# Shaping a minibinder for a Bacteroidales 3'-5' exonuclease

The target, a 3'-5' exonuclease from Bacteroidales: MRILIFDTETGGTNPYANDILQLSFQIVDGNTFQTIREVNYYFPWPENKYRVQWGAVQVNGLTEEFLATQVLSDRYEALNDFIDELIECDLCVAHNGDFDKNFINATARREGIYPFEWPKMIDTMKTTVNLCQLSSRGCGRGNKWPKLIELAECLRINTDDINLHDSSADVELTKRCFLYLLERKFYRL

The starting binder, 65 residues long: QGVDFPKSEAADQEDIEESNKKDEIIAAGDVSGEEAERLQAQKQEIYARIEERQDRRERVKRALQ

The binder meets the site with two helices and the loop between them. Helix 1 lies along the target loop running from Thr13 to Ala17, while helix 2 reaches the target's Tyr16, Asn102, Arg109 and Lys126. Both helices touch target Trp145, and the connecting loop sits beside target Arg137 and Gly142.

However believable they look, all structures and binding outcomes here are computed, not measured. Each step makes one or more replacements in the running best, which at first is the starting binder.

## Helix 2 and the connecting loop

Step 1. What does E51Q, in helix 2, do to binding?

Prediction: The effect is negative, and the starting binder remains the running best. Like Glu51, the new glutamine hydrogen-bonds to target Tyr16 and rests against both Tyr16 and Arg109. Removing a negative charge beside that arginine may be the cost. Farther off, binder Asp30 also loses its packing against target Arg137.

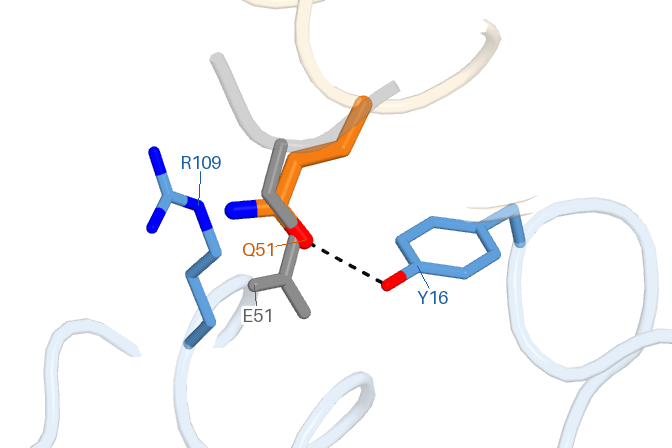
E51Q beside target Tyr16 and Arg109, with the old side chain in gray, the new one in orange and target residues in blue. Here and below, any dashes link polar atoms that lie close in one sampled model; the discussion ignores those that don't recur across predictions.

Step 2. How do the loop replacements D30E and V31I fare together?

Prediction: They give a better predicted binder, and both are carried forward. Glu30 keeps the aspartate's salt bridge to target Arg137 and backbone hydrogen bond to Gly138, and adds a backbone bond to Arg137. Binder Ile31, like the valine before it, only grazes the target. This step alone cannot divide the credit.

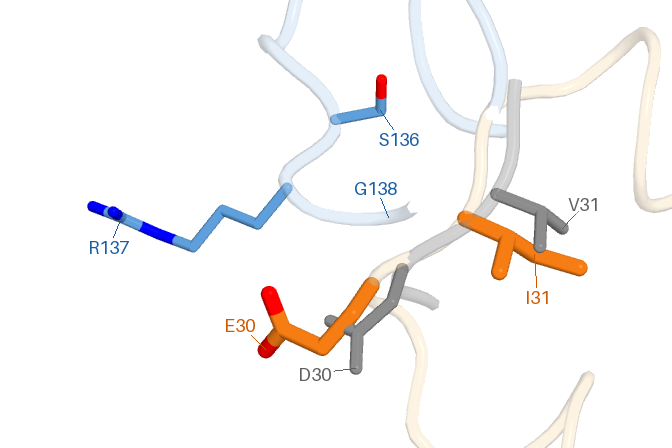
D30E and V31I with target Ser136, Arg137 and Gly138.

Step 3. What follows from Y47L in helix 2?

Prediction: The variant is far less likely to bind, by the model, and is dropped. Binder Tyr47 nestles against target Pro15, Tyr16 and Asn102, whereas the leucine variant cannot be placed reliably. A broad aromatic ring probably spans this patch in a way that a smaller, branched side chain cannot.

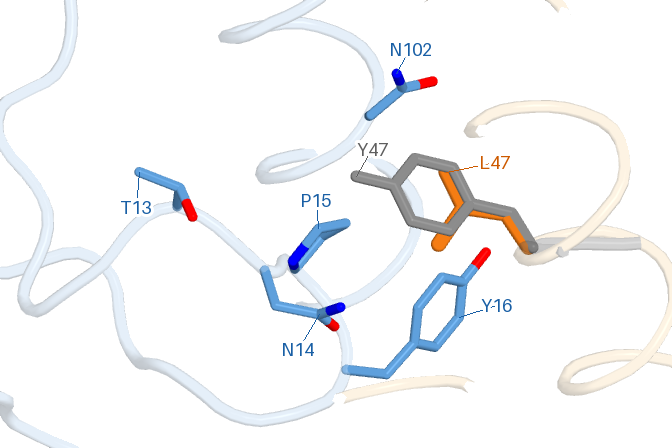
Y47L overlaid on the earlier design's pose, near target Pro15, Tyr16 and Asn102.

## The target-facing sides of both helices

Step 4. What happens when N20Y in helix 1 is paired with Q40I in helix 2?

Prediction: The effect is strongly negative, so neither is kept. In the running best, Asn20 skims target Thr13 and Asn14, and Gln40 leans on target Trp145. The variant's position on the target is uncertain, leaving no dependable contacts to show which replacement is responsible.

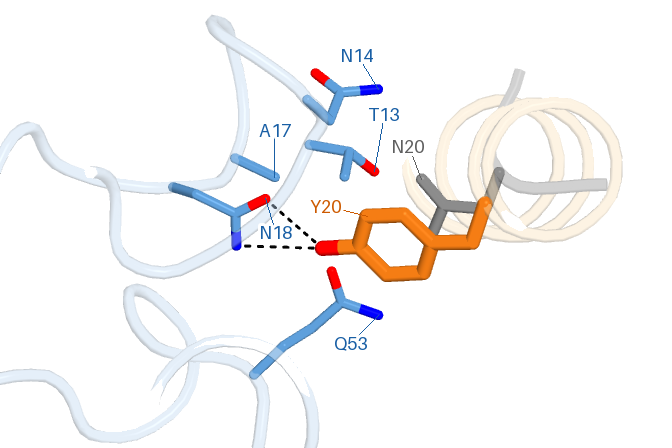
N20Y with target Thr13, Asn14, Ala17, Asn18 and Gln53.

Step 5. How does the binder respond to Q44E in helix 2?

Prediction: It becomes a poorer predicted binder, and Gln44 stays. The glutamate turns a faint contact with target Asn102 into a hydrogen bond, and binder Glu51 gains a salt bridge to target Arg109. However, packing is lost between binder Tyr47 and target Asn102, and between binder Glu37 and target Lys126. The new polar bonds apparently do not repay those losses.

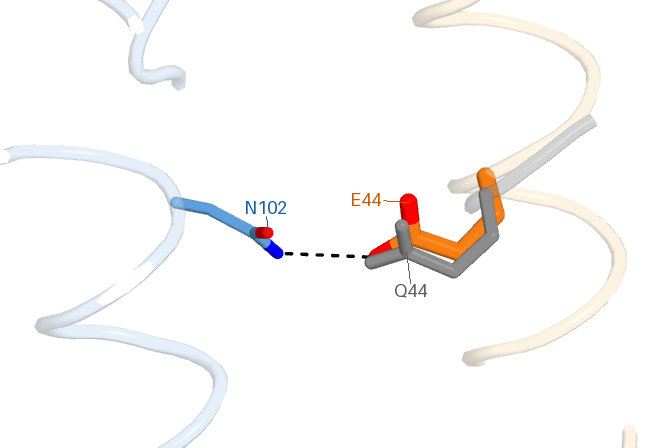
Q44E next to target Asn102.

Step 6. What is the effect of A27Q in helix 1?

Prediction: It is positive, and this variant becomes the running best. Ala27 has no lasting contact, while Gln27 lightly brushes target Thr13, Asn96 and Phe99. Binder Ser19 and Asn20 gain hydrogen bonds to target Asn14, and binder Ile16 now meets target Tyr16, although binder Asp23 loses its hydrogen bond to target Thr13. The benefit may be indirect, through a better seating of helix 1.

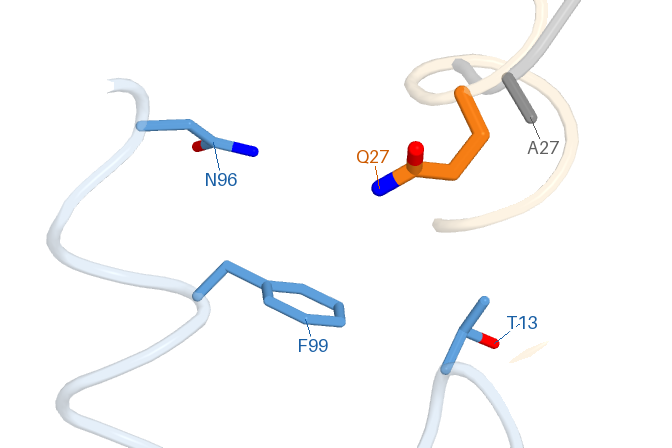
A27Q with target Thr13, Asn96 and Phe99.

Step 7. Does E37I, in helix 2, change the outlook?

Prediction: Binding is much less likely, by the model, so Glu37 is retained. The glutamate lies against target Trp145 and Lys126 and forms a salt bridge with the lysine. Isoleucine keeps only the tryptophan contact, and binder Ile26 loses its own hold on that ring. A hydrophobic side chain seems unable to stand in for the charge pair.

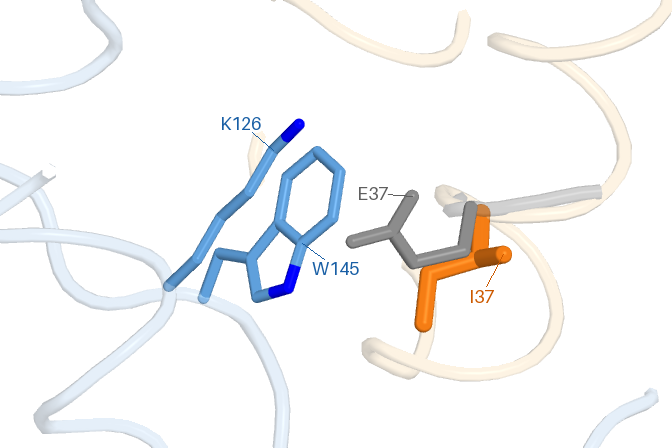
E37I with target Lys126 and Trp145.

Step 8. What comes of D55S, farther along helix 2?

Prediction: The result is a far poorer predicted binder, which is set aside. Asp55 forms a salt bridge with target Arg109, which the short, neutral serine hardly reaches. Binder Glu51 also stops resting against that arginine, suggesting that Asp55 helps hold it in place.

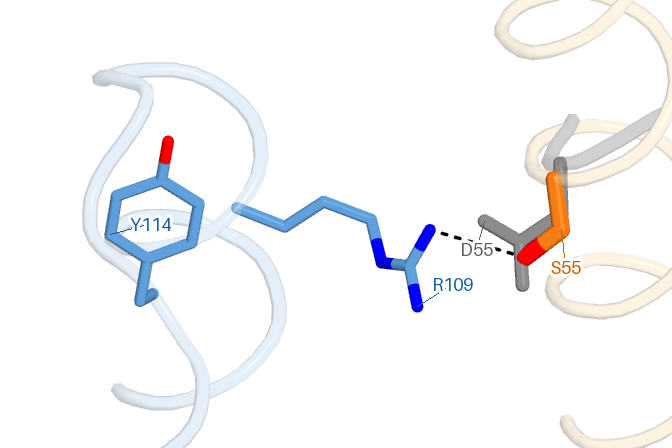
D55S near target Arg109 and Tyr114.

Step 9. How do A36I and E51F, both in helix 2, act in combination?

Prediction: Their effect is strongly negative, and the running best stands. Binder Ala36 sits against target Trp145, and binder Glu51 hydrogen-bonds to target Tyr16 beside Arg109. With both replaced, no trustworthy arrangement emerges. Isoleucine could crowd the tryptophan, and phenylalanine offers neither the charge nor the hydrogen bond, but the two effects cannot be separated.

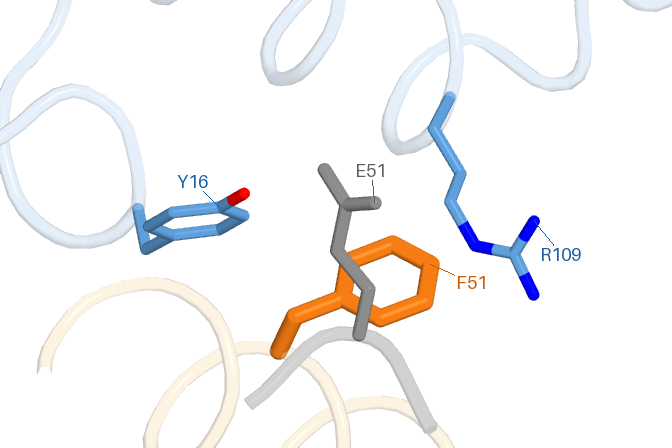
E51F with target Tyr16 and Arg109.

## The connecting loop and the patch around target Tyr16

Step 10. What if I31V restores the loop's original valine?

Prediction: The design is less likely to bind, by the model, so Ile31 stays. Either residue makes only glancing contacts around target Ser136 and Lys144, though with valine, binder Asp23 loses its packing against target Thr13. Isoleucine is thus favored in its own right here, for reasons the local contacts leave unclear.

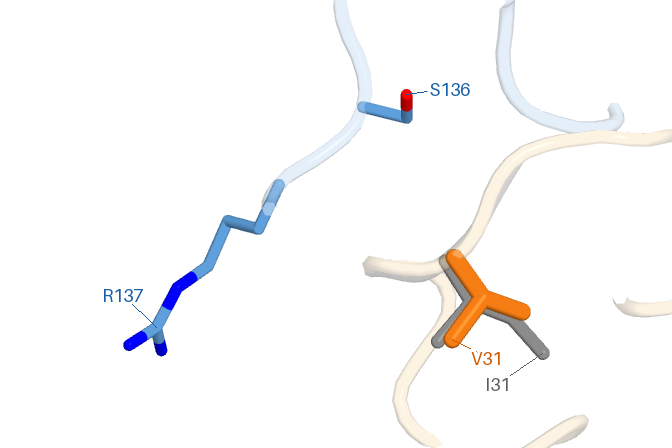
I31V beside target Ser136 and Arg137.

Step 11. What does the charge reversal D23K do in helix 1?

Prediction: It has a large negative effect and is not kept. Asp23 touches target Thr13, and lysine reaches both Thr13 and Phe99, so lost contact is not the explanation. A positive charge may be unwelcome in this spot, perhaps because it is partly shielded from water.

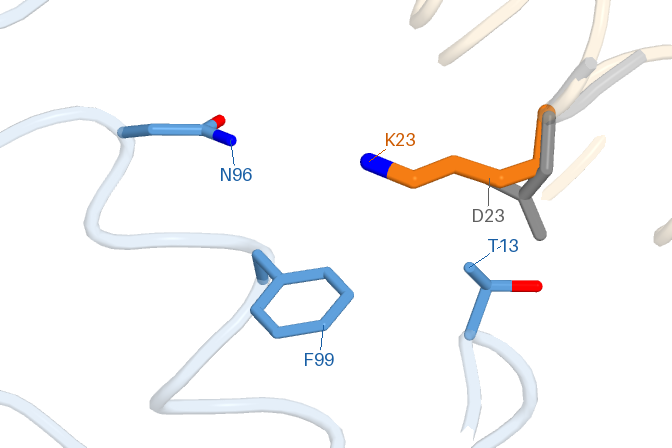
D23K with target Thr13, Asn96 and Phe99.

Step 12. How does I16L, in helix 1, compare with the running best?

Prediction: It makes a much poorer predicted binder, and Ile16 remains. Isoleucine fits against target Asn14, Tyr16 and Ala17, while leucine retains only Tyr16. Since the two side chains are isomers, the difference probably lies in where they branch.

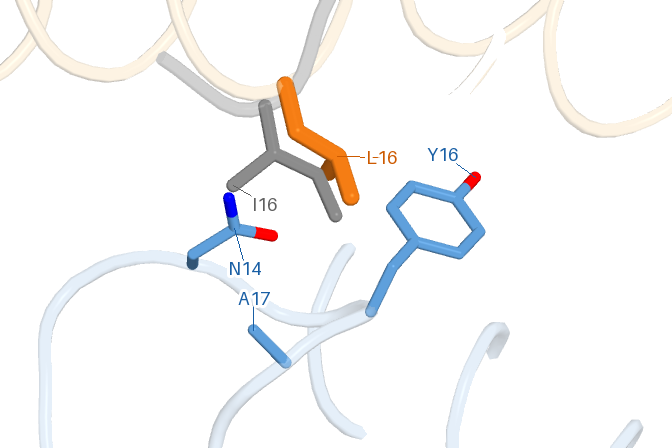
I16L with target Asn14, Tyr16 and Ala17.

Step 13. What does Y47L do in helix 2 now that the binder carries Gln27?

Prediction: The effect is again strongly negative, and Tyr47 is retained. The tyrosine's contacts with target Pro15, Tyr16 and Asn102 give way to a complex too uncertain to interpret. The change in helix 1 does not appear to lessen the need for this ring.

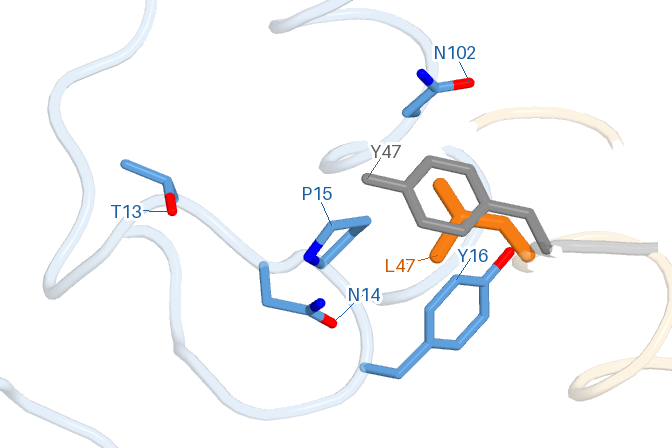
Y47L superimposed on the earlier design's pose, with target Thr13 through Tyr16 and Asn102.

Step 14. What results from I16V in helix 1 together with E30L in the loop?

Prediction: By the model, this variant is less likely to bind, and neither replacement is kept. Val16 holds on to target Asn14 but loses Tyr16 and Ala17. Leu30 preserves the glutamate's backbone bond and packing with target Arg137, while binder Ser32 loses a hydrogen bond to the backbone of target Arg141. The smaller valine is a plausible cause, but it is not tested alone.

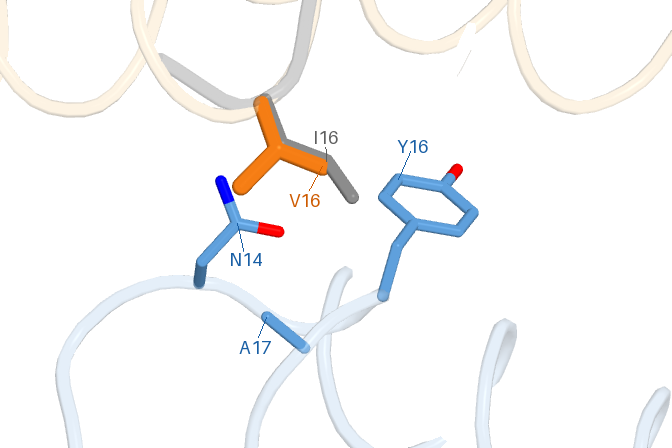
I16V with target Asn14, Tyr16 and Ala17.

## Along helix 2 and across to helix 1

Step 15. Does adding a hydroxyl through A36S matter in helix 2?

Prediction: The effect is negative, so Ala36 stays. Both side chains sit against target Trp145, and the contacts alone do not distinguish them. A polar hydroxyl may suit the largely nonpolar ring less well than a plain methyl group does.

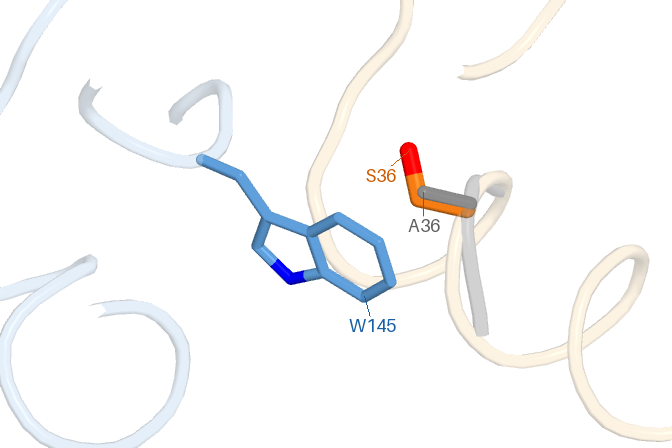
A36S beside target Trp145.

Step 16. What happens when D55E lengthens an acidic side chain in helix 2?

Prediction: A poorer predicted binder results, and Asp55 is kept. Glutamate maintains the salt bridge with target Arg109 and also lies against it, but binder Glu51 loses its packing there. The setback is smaller than with serine, which suggests that charge matters most and that aspartate's length fits better.

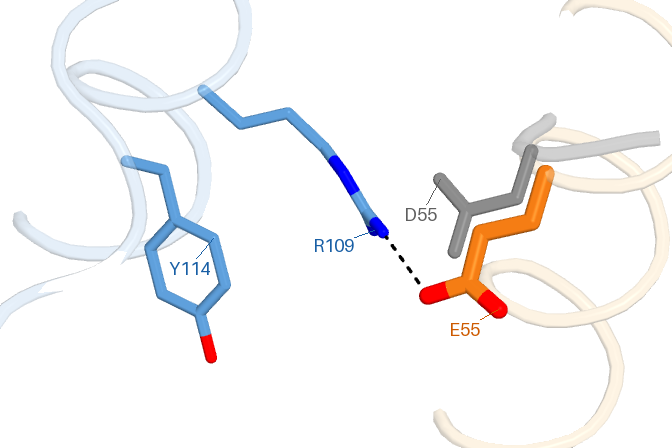
D55E near target Arg109 and Tyr114.

Step 17. How does R38K, in helix 2, affect the design?

Prediction: The effect is about neutral, and the running best keeps Arg38. Neither residue stays in touch with the target, and both are positively charged. Binder Ser32 loses its hydrogen bond to the backbone of target Arg141, at no evident cost.

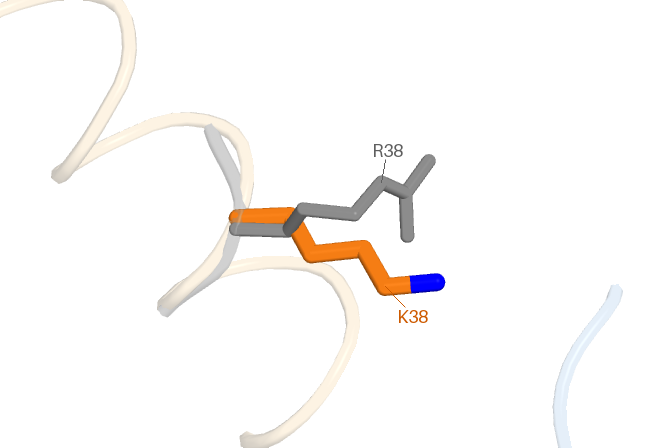
R38K on the binder, with no target residue near enough to be drawn.

Step 18. What does D23Q do in helix 1?

Prediction: The variant is more likely to bind, by the model, and becomes the running best. Glutamine keeps the aspartate's contact with target Thr13 and extends to Phe99, while binder Asn20 settles against target Asn14. Lysine reaches Thr13 and Phe99 too, yet fares far worse, so the added reach seems useful when it comes without a positive charge.

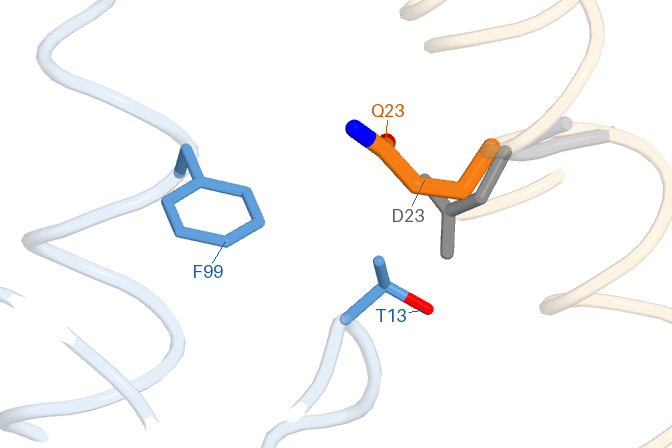
D23Q with target Thr13 and Phe99.

## The interface as a whole

The best design overall carries D23Q, A27Q, D30E and V31I. It is a far better predicted binder than the starting sequence, and its interface is modelled with confidence.

Its sequence: QGVDFPKSEAADQEDIEESNKKQEIIQAGEISGEEAERLQAQKQEIYARIEERQDRRERVKRALQ

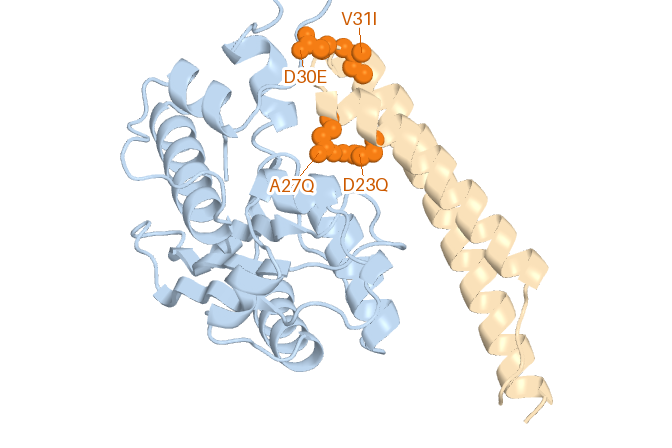
The whole final complex, with the target in pale blue, the binder in pale orange and side chains that differ from the start as orange spheres.

Around the target loop from Thr13 to Ala17, the predictions favor particular shapes on the binder: isoleucine at position 16 and the aromatic Tyr47, with Ile50 alongside. Binder Ser19 and Asn20 supply hydrogen bonds to target Asn14, and neutral glutamines suit binder positions 23 and 27, as well as 44 beside target Asn102.

At target Trp145, they favor the binder's small, nonpolar Ala36, accompanied by Ile26. The target's positive charges are best met by acids, with binder Glu37 at Lys126 and binder Glu51 and Asp55 at Arg109. In the binder's loop, isoleucine is preferred to valine at 31, while the separate worth of Glu30 is unresolved.

The predictions argue against leucine at binder position 16 or 47, lysine at 23, serine at 36, glutamate at 44 or 55, and removing the charge at 37, 51 or 55. They also caution against judging a replacement by its own new contacts, since its charge and its effect on neighboring residues may count for more.